Tuning an antibody against a bacterial oxidoreductase

The target is a bacterial flavin-dependent oxidoreductase of the LLM class, possibly just one domain of it. The site is mostly helical, with adjoining loops, and mixes charged side chains with nonpolar patches.

Target sequence: MARSIFVADDERTANAYARDPRGPYGHYYASLMRKLIGNGRADLFKTGSDMRDGDVTHPFVMDSLVLSGTPPRVAEQILELRERVGPFGTLVYAGHDWADIALSRRSMELMAREVLPAVNEAIGE

Starting antibody Fv: VH: QVQLVQSGAEVKKPGASVKVSCKAFGYDEDYDIIHWVRQAPGQGLEWVGWIDLFFGLTNYAQKFQGRVTMTRDTSISTAYMELSRLRSDDTAVYYCAREYTPPRYLDIWGQGTMVTVSS VL: DIQMTQSPSSVSASVGDRVTIACRASESVGSFVNWYQQRPGKAPQLLIYAANKLASGVPSRFSGSGSGTDFTLTINSLQPEDFATYYCQQSFGFFVTFGGGTKLEIK

Computed backbone of the complex, before any changes:
Amino acid sequence: MARSIFVADDERTANAYARDPRGPYGHYYASLMRKLIGNGRADLFKTGSDMRDGDVTHPFVMDSLVLSGTPPRVAEQILELRERVGPFGTLVYAGHDWADIALSRRSMELMAREVLPAVNEAIGE
Amino acid sequence: QVQLVQSGAEVKKPGASVKVSCKAFGYDEDYDIIHWVRQAPGQGLEWVGWIDLFFGLTNYAQKFQGRVTMTRDTSISTAYMELSRLRSDDTAVYYCAREYTPPRYLDIWGQGTMVTVSS
Amino acid sequence: DIQMTQSPSSVSASVGDRVTIACRASESVGSFVNWYQQRPGKAPQLLIYAANKLASGVPSRFSGSGSGTDFTLTINSLQPEDFATYYCQQSFGFFVTFGGGTKLEIK
Repeated sequence: MARSIFVADDERTANAYARDPRGPYGHYYASLMRKLIGNGRADLFKTGSDMRDGDVTHPFVMDSLVLSGTPPRVAEQILELRERVGPFGTLVYAGHDWADIALSRRSMELMAREVLPAVNEAIGE
Repeated sequence: QVQLVQSGAEVKKPGASVKVSCKAFGYDEDYDIIHWVRQAPGQGLEWVGWIDLFFGLTNYAQKFQGRVTMTRDTSISTAYMELSRLRSDDTAVYYCAREYTPPRYLDIWGQGTMVTVSS
Repeated sequence: DIQMTQSPSSVSASVGDRVTIACRASESVGSFVNWYQQRPGKAPQLLIYAANKLASGVPSRFSGSGSGTDFTLTINSLQPEDFATYYCQQSFGFFVTFGGGTKLEIK
């Protein structure tokens, strides 16, 4: 299972980096959506068989595929995902980097040191 | 080569609306967001908002919420900015600029559109 | 909104001088700061992006530095074409903001 993940020390940083349509994550999905929708593949972003192509919006795709926030918020999002889709053995961290390697490095540190331990404790691992 | 060409100068009375156009030539996949930035005579640059040409997503500076509407026509690669309930302090040159992303910066600017609001 | 405070508002200098212009963000913006040059009657032109990277075609006498909240633009050995107004701009936040500008005039 793969998700785009960004962990920050505060929610404002997380939102600016991972939720802003002009941020690295917003830009990544905008580019991917333009390519796939332009080739008639809006279906690849749908979460239900009754969705129309017009329901596949940029905010919808971001909400579906991006986990972001402080460590407690991201841990909560991972647990909510596990409840919805069932246990998974591997969660692939997909990150996007611009000219600010420090934020990307900090996100990986917080993921390893705070998020994953909290998730594993919650599920008994 | 990407270029931005704006509509001509406008003179308006207080309370009216103005709609400025910004046509993109030589569209590039990396230049899909158009910003609007204004500059009152003798003053600094003030960000108004941006529009994504493909999705039509917008984001407006809080000062302009409720008075600005940004739209686009993808068939002619043109962005529009409409400012309503004009006041004399809306007198400014209005620039459009394309964002290069990543990293985010504005390196292609239109020539500017003078909007004058006077009684 | 992230406020960008630019200083000084104006500076007089001679050809050959070194000038430093400061920009302070009200909150951390990482390295997401750009600098623009605007000549009278012209649209702004990009000089520096990502705090310290020169835009294409920009002379090496221009440099940028800083991260977090404090940023500087430095012009070494001023040339006649450098007399213009300079703006910093943060591109980190949800809303874009510009500094108030610095007018560089011939002494």

HC and LC mark the antibody's heavy and light chains, each numbered sequentially. Every structure and outcome here reflects a computational view of the interface, not an experiment.

We begin with HC Asp52Lys, at a position with no stable target contact. The mutant is a poorer predicted binder and cannot be placed reliably on the target. One possible reason is that a positive charge sits badly near target Arg34.

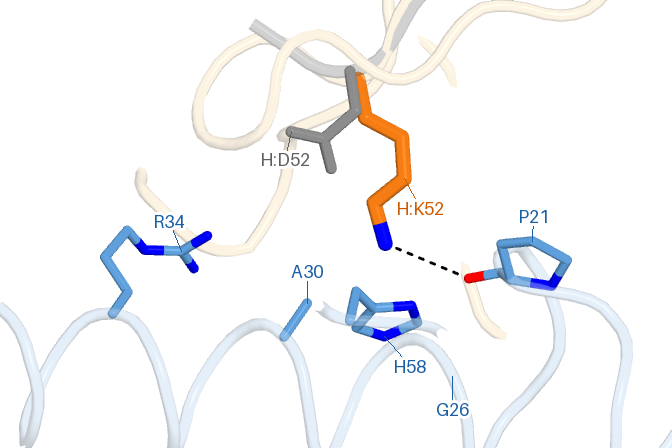
HC Asp52Lys near target Ala30, Arg34 and His58, with the old side chain gray, the new one orange and target residues blue. The close-ups each come from a single predicted structure, whose polar contacts are dashed; the description keeps to bonds found in a majority of the models.

Next, HC Pro102Val/Arg104Leu is combined with LC Ser31His. Both original HC residues lie against target Trp98, the arginine also meets target Arg22, and the serine grazes target Asp100. A poorer predicted binder results, with a placement too uncertain to reveal why.

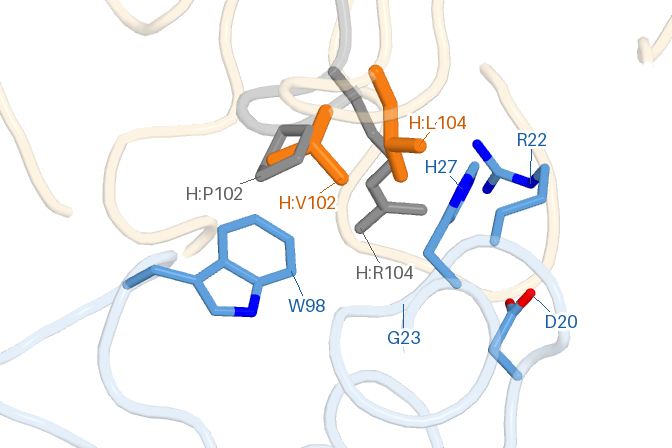
HC Pro102Val/Arg104Leu near target Asp20, Arg22 and Trp98.

LC Phe94Gln replaces a ring resting on target Asp20 with a polar amide. This gives a poorer predicted binder with no dependable pose. The starting interface may rely on that ring's packing.

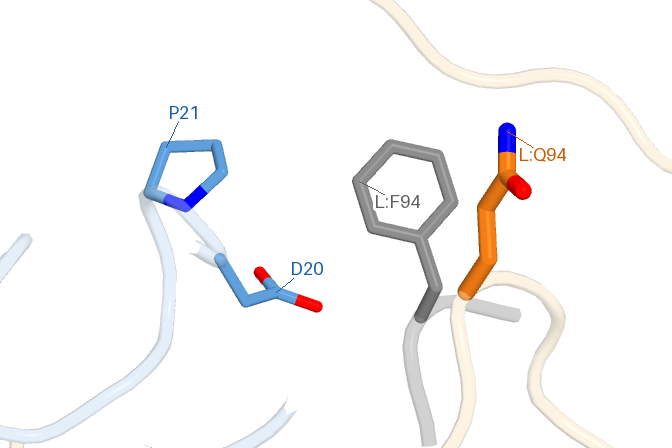
LC Phe94Gln beside target Asp20 and Pro21.

LC Gly93Phe adds a ring where glycine only brushes target Asp20 and Arg22. Predicted binding is essentially unchanged, so the starting antibody remains the working design. The phenylalanine covers target Arg12 and Ala16 and makes a backbone hydrogen bond to Arg22. However, HC Arg104 and LC Phe32 leave target Trp98, which may offset the gains.

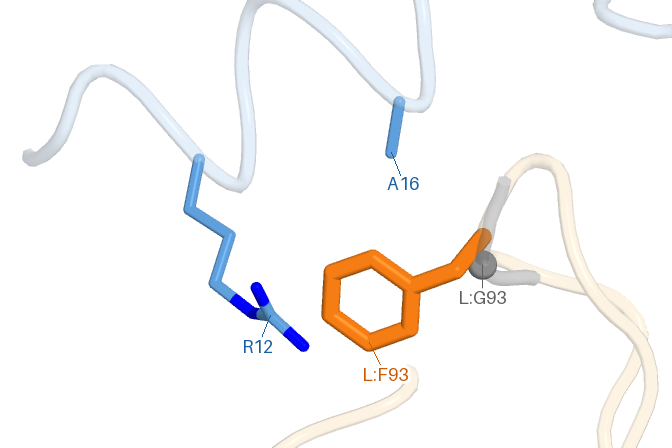
LC Gly93Phe beside target Arg12 and Ala16.

HC Arg104Lys alters a residue that touches target Trp98 and the like-charged Arg22. The mutant is a far better predicted binder and becomes the working design. Lysine stays beside Arg22 but forms a salt bridge with target Asp20, suggesting that the shorter side chain positions its charge more usefully. LC Phe94 also gains target Arg19 and Pro21, and LC Phe32 trades target Trp98 for Ala99.

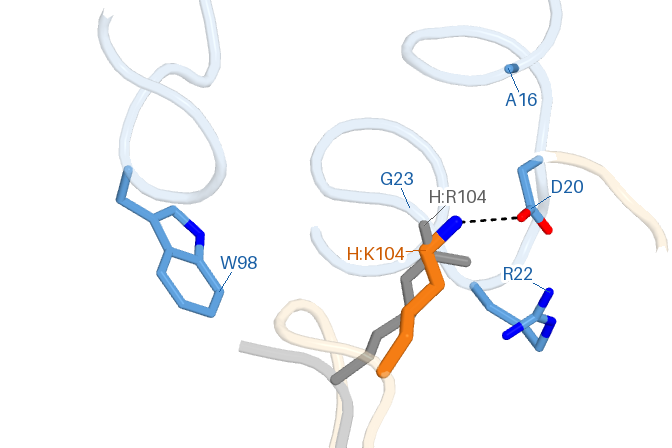
HC Arg104Lys among target Asp20, Arg22 and Trp98.

Now consider HC Phe55Leu/Pro102Thr with LC Phe92Ile. HC Phe55 contacts target Ala30, Met33 and His58; HC Pro102 meets target Pro24, His27 and Trp98; LC Phe92 covers target Thr13 and Ala16. The combination is a far poorer predicted binder, without a trustworthy pose. Removing two rings and a rigid proline probably costs packing, though their shares cannot be separated.

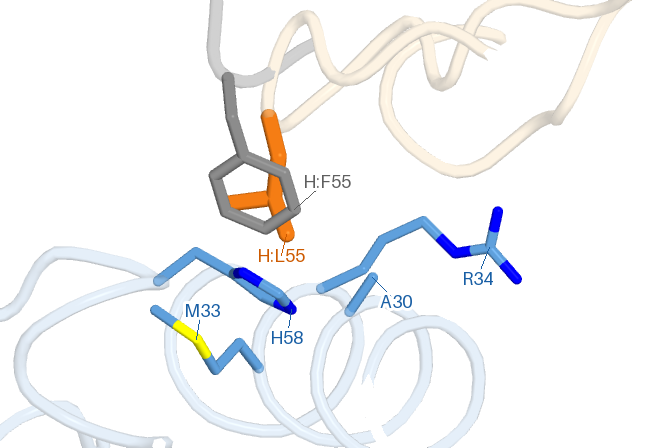
HC Phe55Leu near target Ala30, Met33 and His58.

HC Thr101Phe enlarges a residue in faint contact with target Arg22 and His27. It yields a poorer predicted binder. The ring reaches target Gly23, Pro24, His27 and Trp98, but contacts vanish elsewhere, including the backbone hydrogen bond from LC Ser31 to target Asp100. Bulk here may displace other loops.

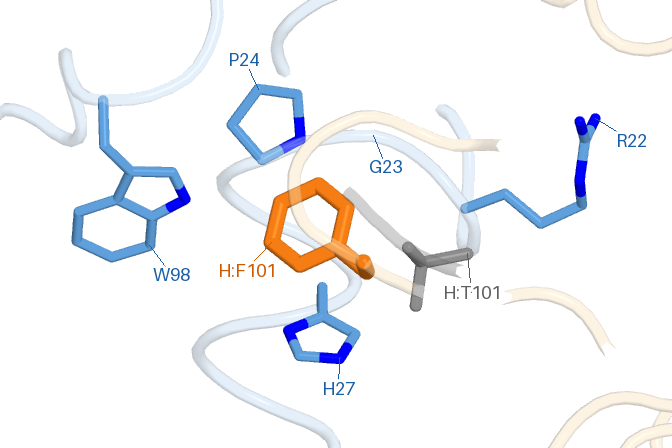
HC Thr101Phe near target Gly23, Pro24, His27 and Trp98.

LC Gly30Ser introduces a hydroxyl where glycine skims target Asp100. The mutant is a poorer predicted binder. Serine hydrogen-bonds to Asp100, but HC Leu57 loses target Pro59 and LC Phe94 loses target Pro21, perhaps outweighing the new bond.

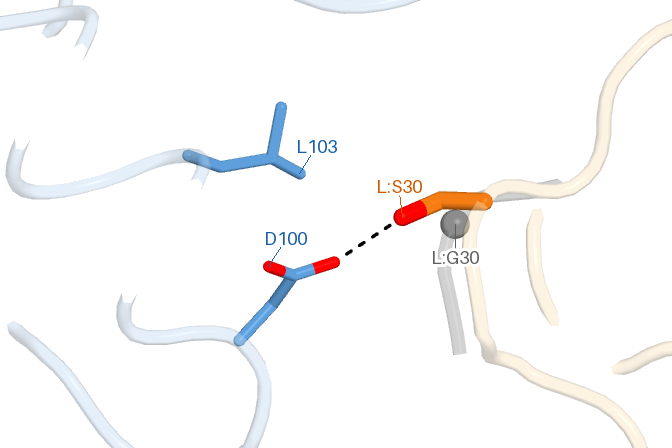
LC Gly30Ser near target Asp100 and Leu103.

HC Ile33Phe/Asp52Glu comes together with LC Gly93Phe. The isoleucine lies against target Arg22, the glycine's backbone bonds to that same arginine, and the aspartate has no lasting partner. This is a better predicted binder, and all three substitutions enter the working design. HC Phe33 spans target Pro21 and Arg22, LC Phe93 adds target Arg12 and Ala16 while keeping the backbone bond, and HC Glu52 remains unengaged. Broader aromatic packing is a plausible cause, but no single substitution can take the credit.

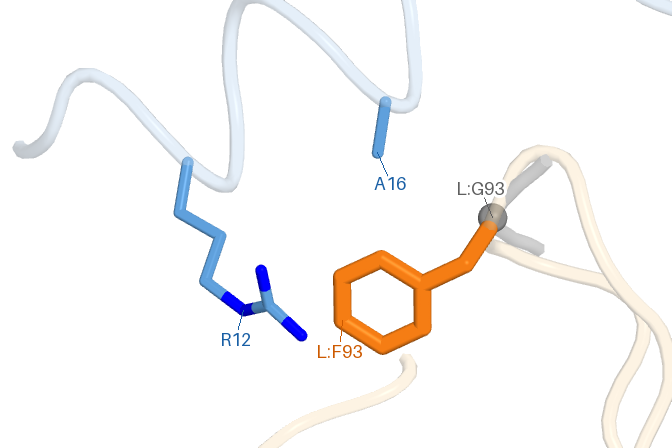
LC Gly93Phe with target Arg12 and Ala16.

Another mutant joins HC Tyr31Thr to LC Phe93Tyr/Phe95Arg. HC Tyr31 nestles among target Pro21, Gly26, His27, Ala30 and His58, hydrogen-bonding to His58 and the Pro21 backbone. LC Phe93 covers target Arg12 and Ala16, while LC Phe95 just reaches target Arg12 and Arg22. The result is a poorer predicted binder. LC Tyr93 preserves the old contacts, but neither HC Thr31 nor LC Arg95 holds any, and HC Asp30 loses its salt bridge to target Arg34. The missing HC Tyr31 network is a likely, though unisolated, contributor.

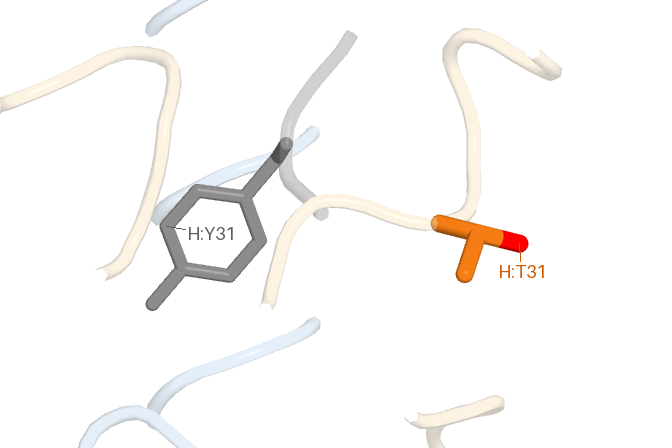
HC Tyr31Thr, with the old binder overlaid on the new pose and no target residue near enough to draw.

LC Gly30Ser returns in the updated working design, where glycine still grazes target Asp100. This time predicted binding holds about level. Serine bonds to Asp100 while LC Ser31 loses its backbone bond to it, apparently an even exchange.

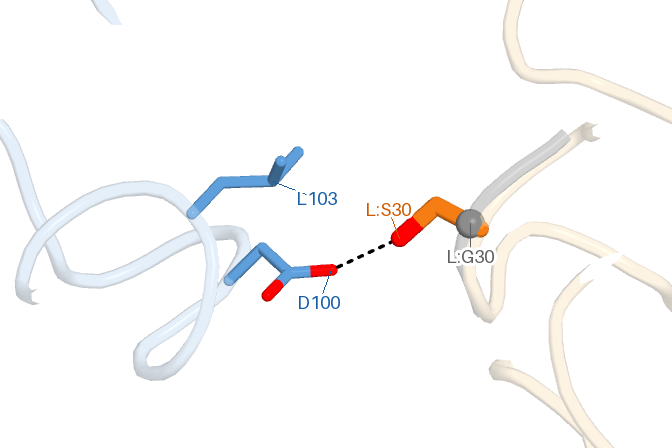
LC Gly30Ser with target Asp100 and Leu103.

HC Phe54Val is paired with LC Glu27Ile/Phe93Leu. Beforehand, HC Phe54 leans on target Arg34, LC Glu27 forms a salt bridge with target Arg12, and LC Phe93 covers Arg12 and Ala16. Together they make a poorer predicted binder. Valine and isoleucine still touch their arginines, but the salt bridge is gone, leucine misses Arg12, and LC Ser31 loses both bonds to target Asp100. A looser hold on Arg12 may be part of the cost.

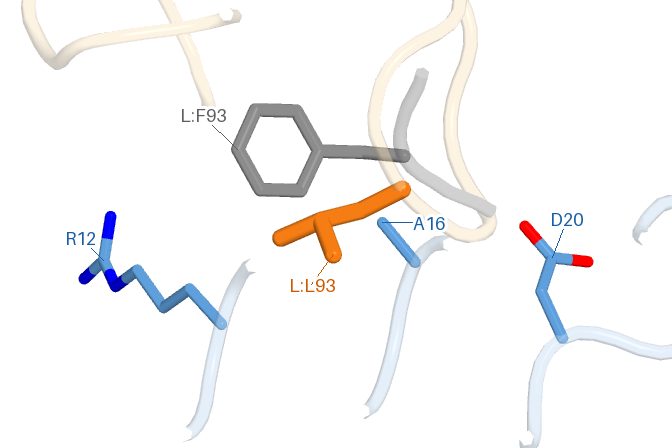
LC Phe93Leu near target Arg12, Ala16 and Asp20.

LC Phe94Gln is tried again, with the ring now spanning target Arg19, Asp20 and Pro21. The mutant is a comparable predicted binder and is not carried forward. Glutamine retains Asp20 and Pro21, and the remodelled interface may depend less on this ring than the starting one does.

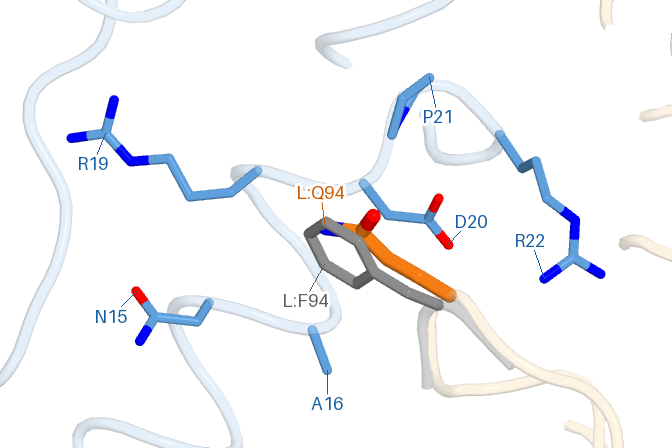
LC Phe94Gln beside target Arg19, Asp20 and Pro21.

HC Trp50Leu/Pro102Phe is combined with LC Ser31Asn. The tryptophan covers target Pro21 and Arg22, the proline meets target Trp98, and the serine hydrogen-bonds to target Asp100. A far poorer predicted binder emerges. Leucine loses Pro21, asparagine scarcely reaches Asp100, and phenylalanine contacts target Gly23, Pro24, His27 and Ala99 instead of Trp98. HC Tyr31 also loses part of its network, suggesting that the disturbance spreads.

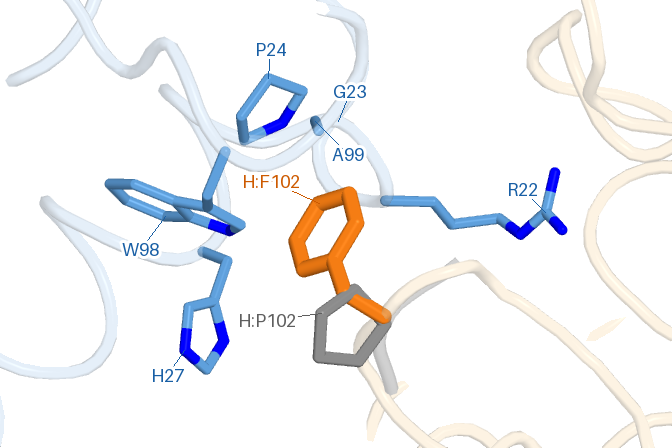
HC Pro102Phe near target Pro24, His27, Trp98 and Ala99.

The best design overall carries HC Ile33Phe/Asp52Glu/Arg104Lys and LC Gly93Phe. It is a far better predicted binder than the starting antibody, with a confidently modelled interface.

Final sequence: VH: QVQLVQSGAEVKKPGASVKVSCKAFGYDEDYDFIHWVRQAPGQGLEWVGWIELFFGLTNYAQKFQGRVTMTRDTSISTAYMELSRLRSDDTAVYYCAREYTPPKYLDIWGQGTMVTVSS VL: DIQMTQSPSSVSASVGDRVTIACRASESVGSFVNWYQQRPGKAPQLLIYAANKLASGVPSRFSGSGSGTDFTLTINSLQPEDFATYYCQQSFFFFVTFGGGTKLEIK

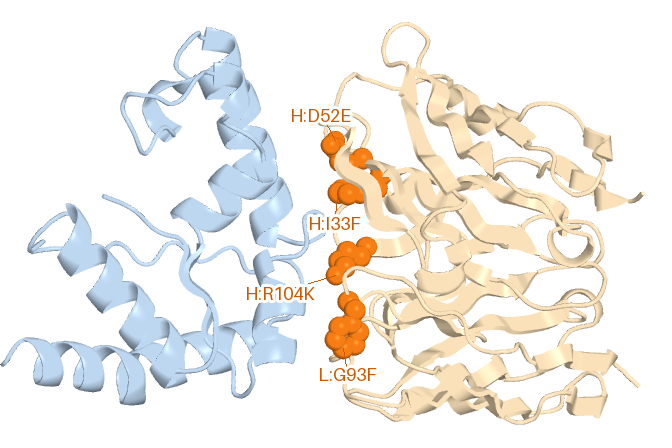
The final complex, with the target pale blue, the binder pale orange and side chains that differ from the start as orange spheres.

The predictions favor a binder that surrounds the target's Asp20 to Arg22 loop with complementary charges and rings. The clearest preference is lysine over arginine at HC 104, pairing with target Asp20. Alongside it, HC Glu99 pairs with target Arg22, and HC Phe33 and Trp50 cover target Pro21 and Arg22.

Around this core, the favored design has aromatics at HC 31 and 55 and LC 92 and 93, an acid at LC 27 for target Arg12, and serine at LC 31 for target Asp100, although this evidence comes mostly from combined substitutions. The predictions argue against lysine at HC 52 and a bulky ring at HC 101, and every mutant replacing HC Pro102 fares worse, always alongside other changes. An added contact is not enough in itself: it has to be weighed against those lost elsewhere.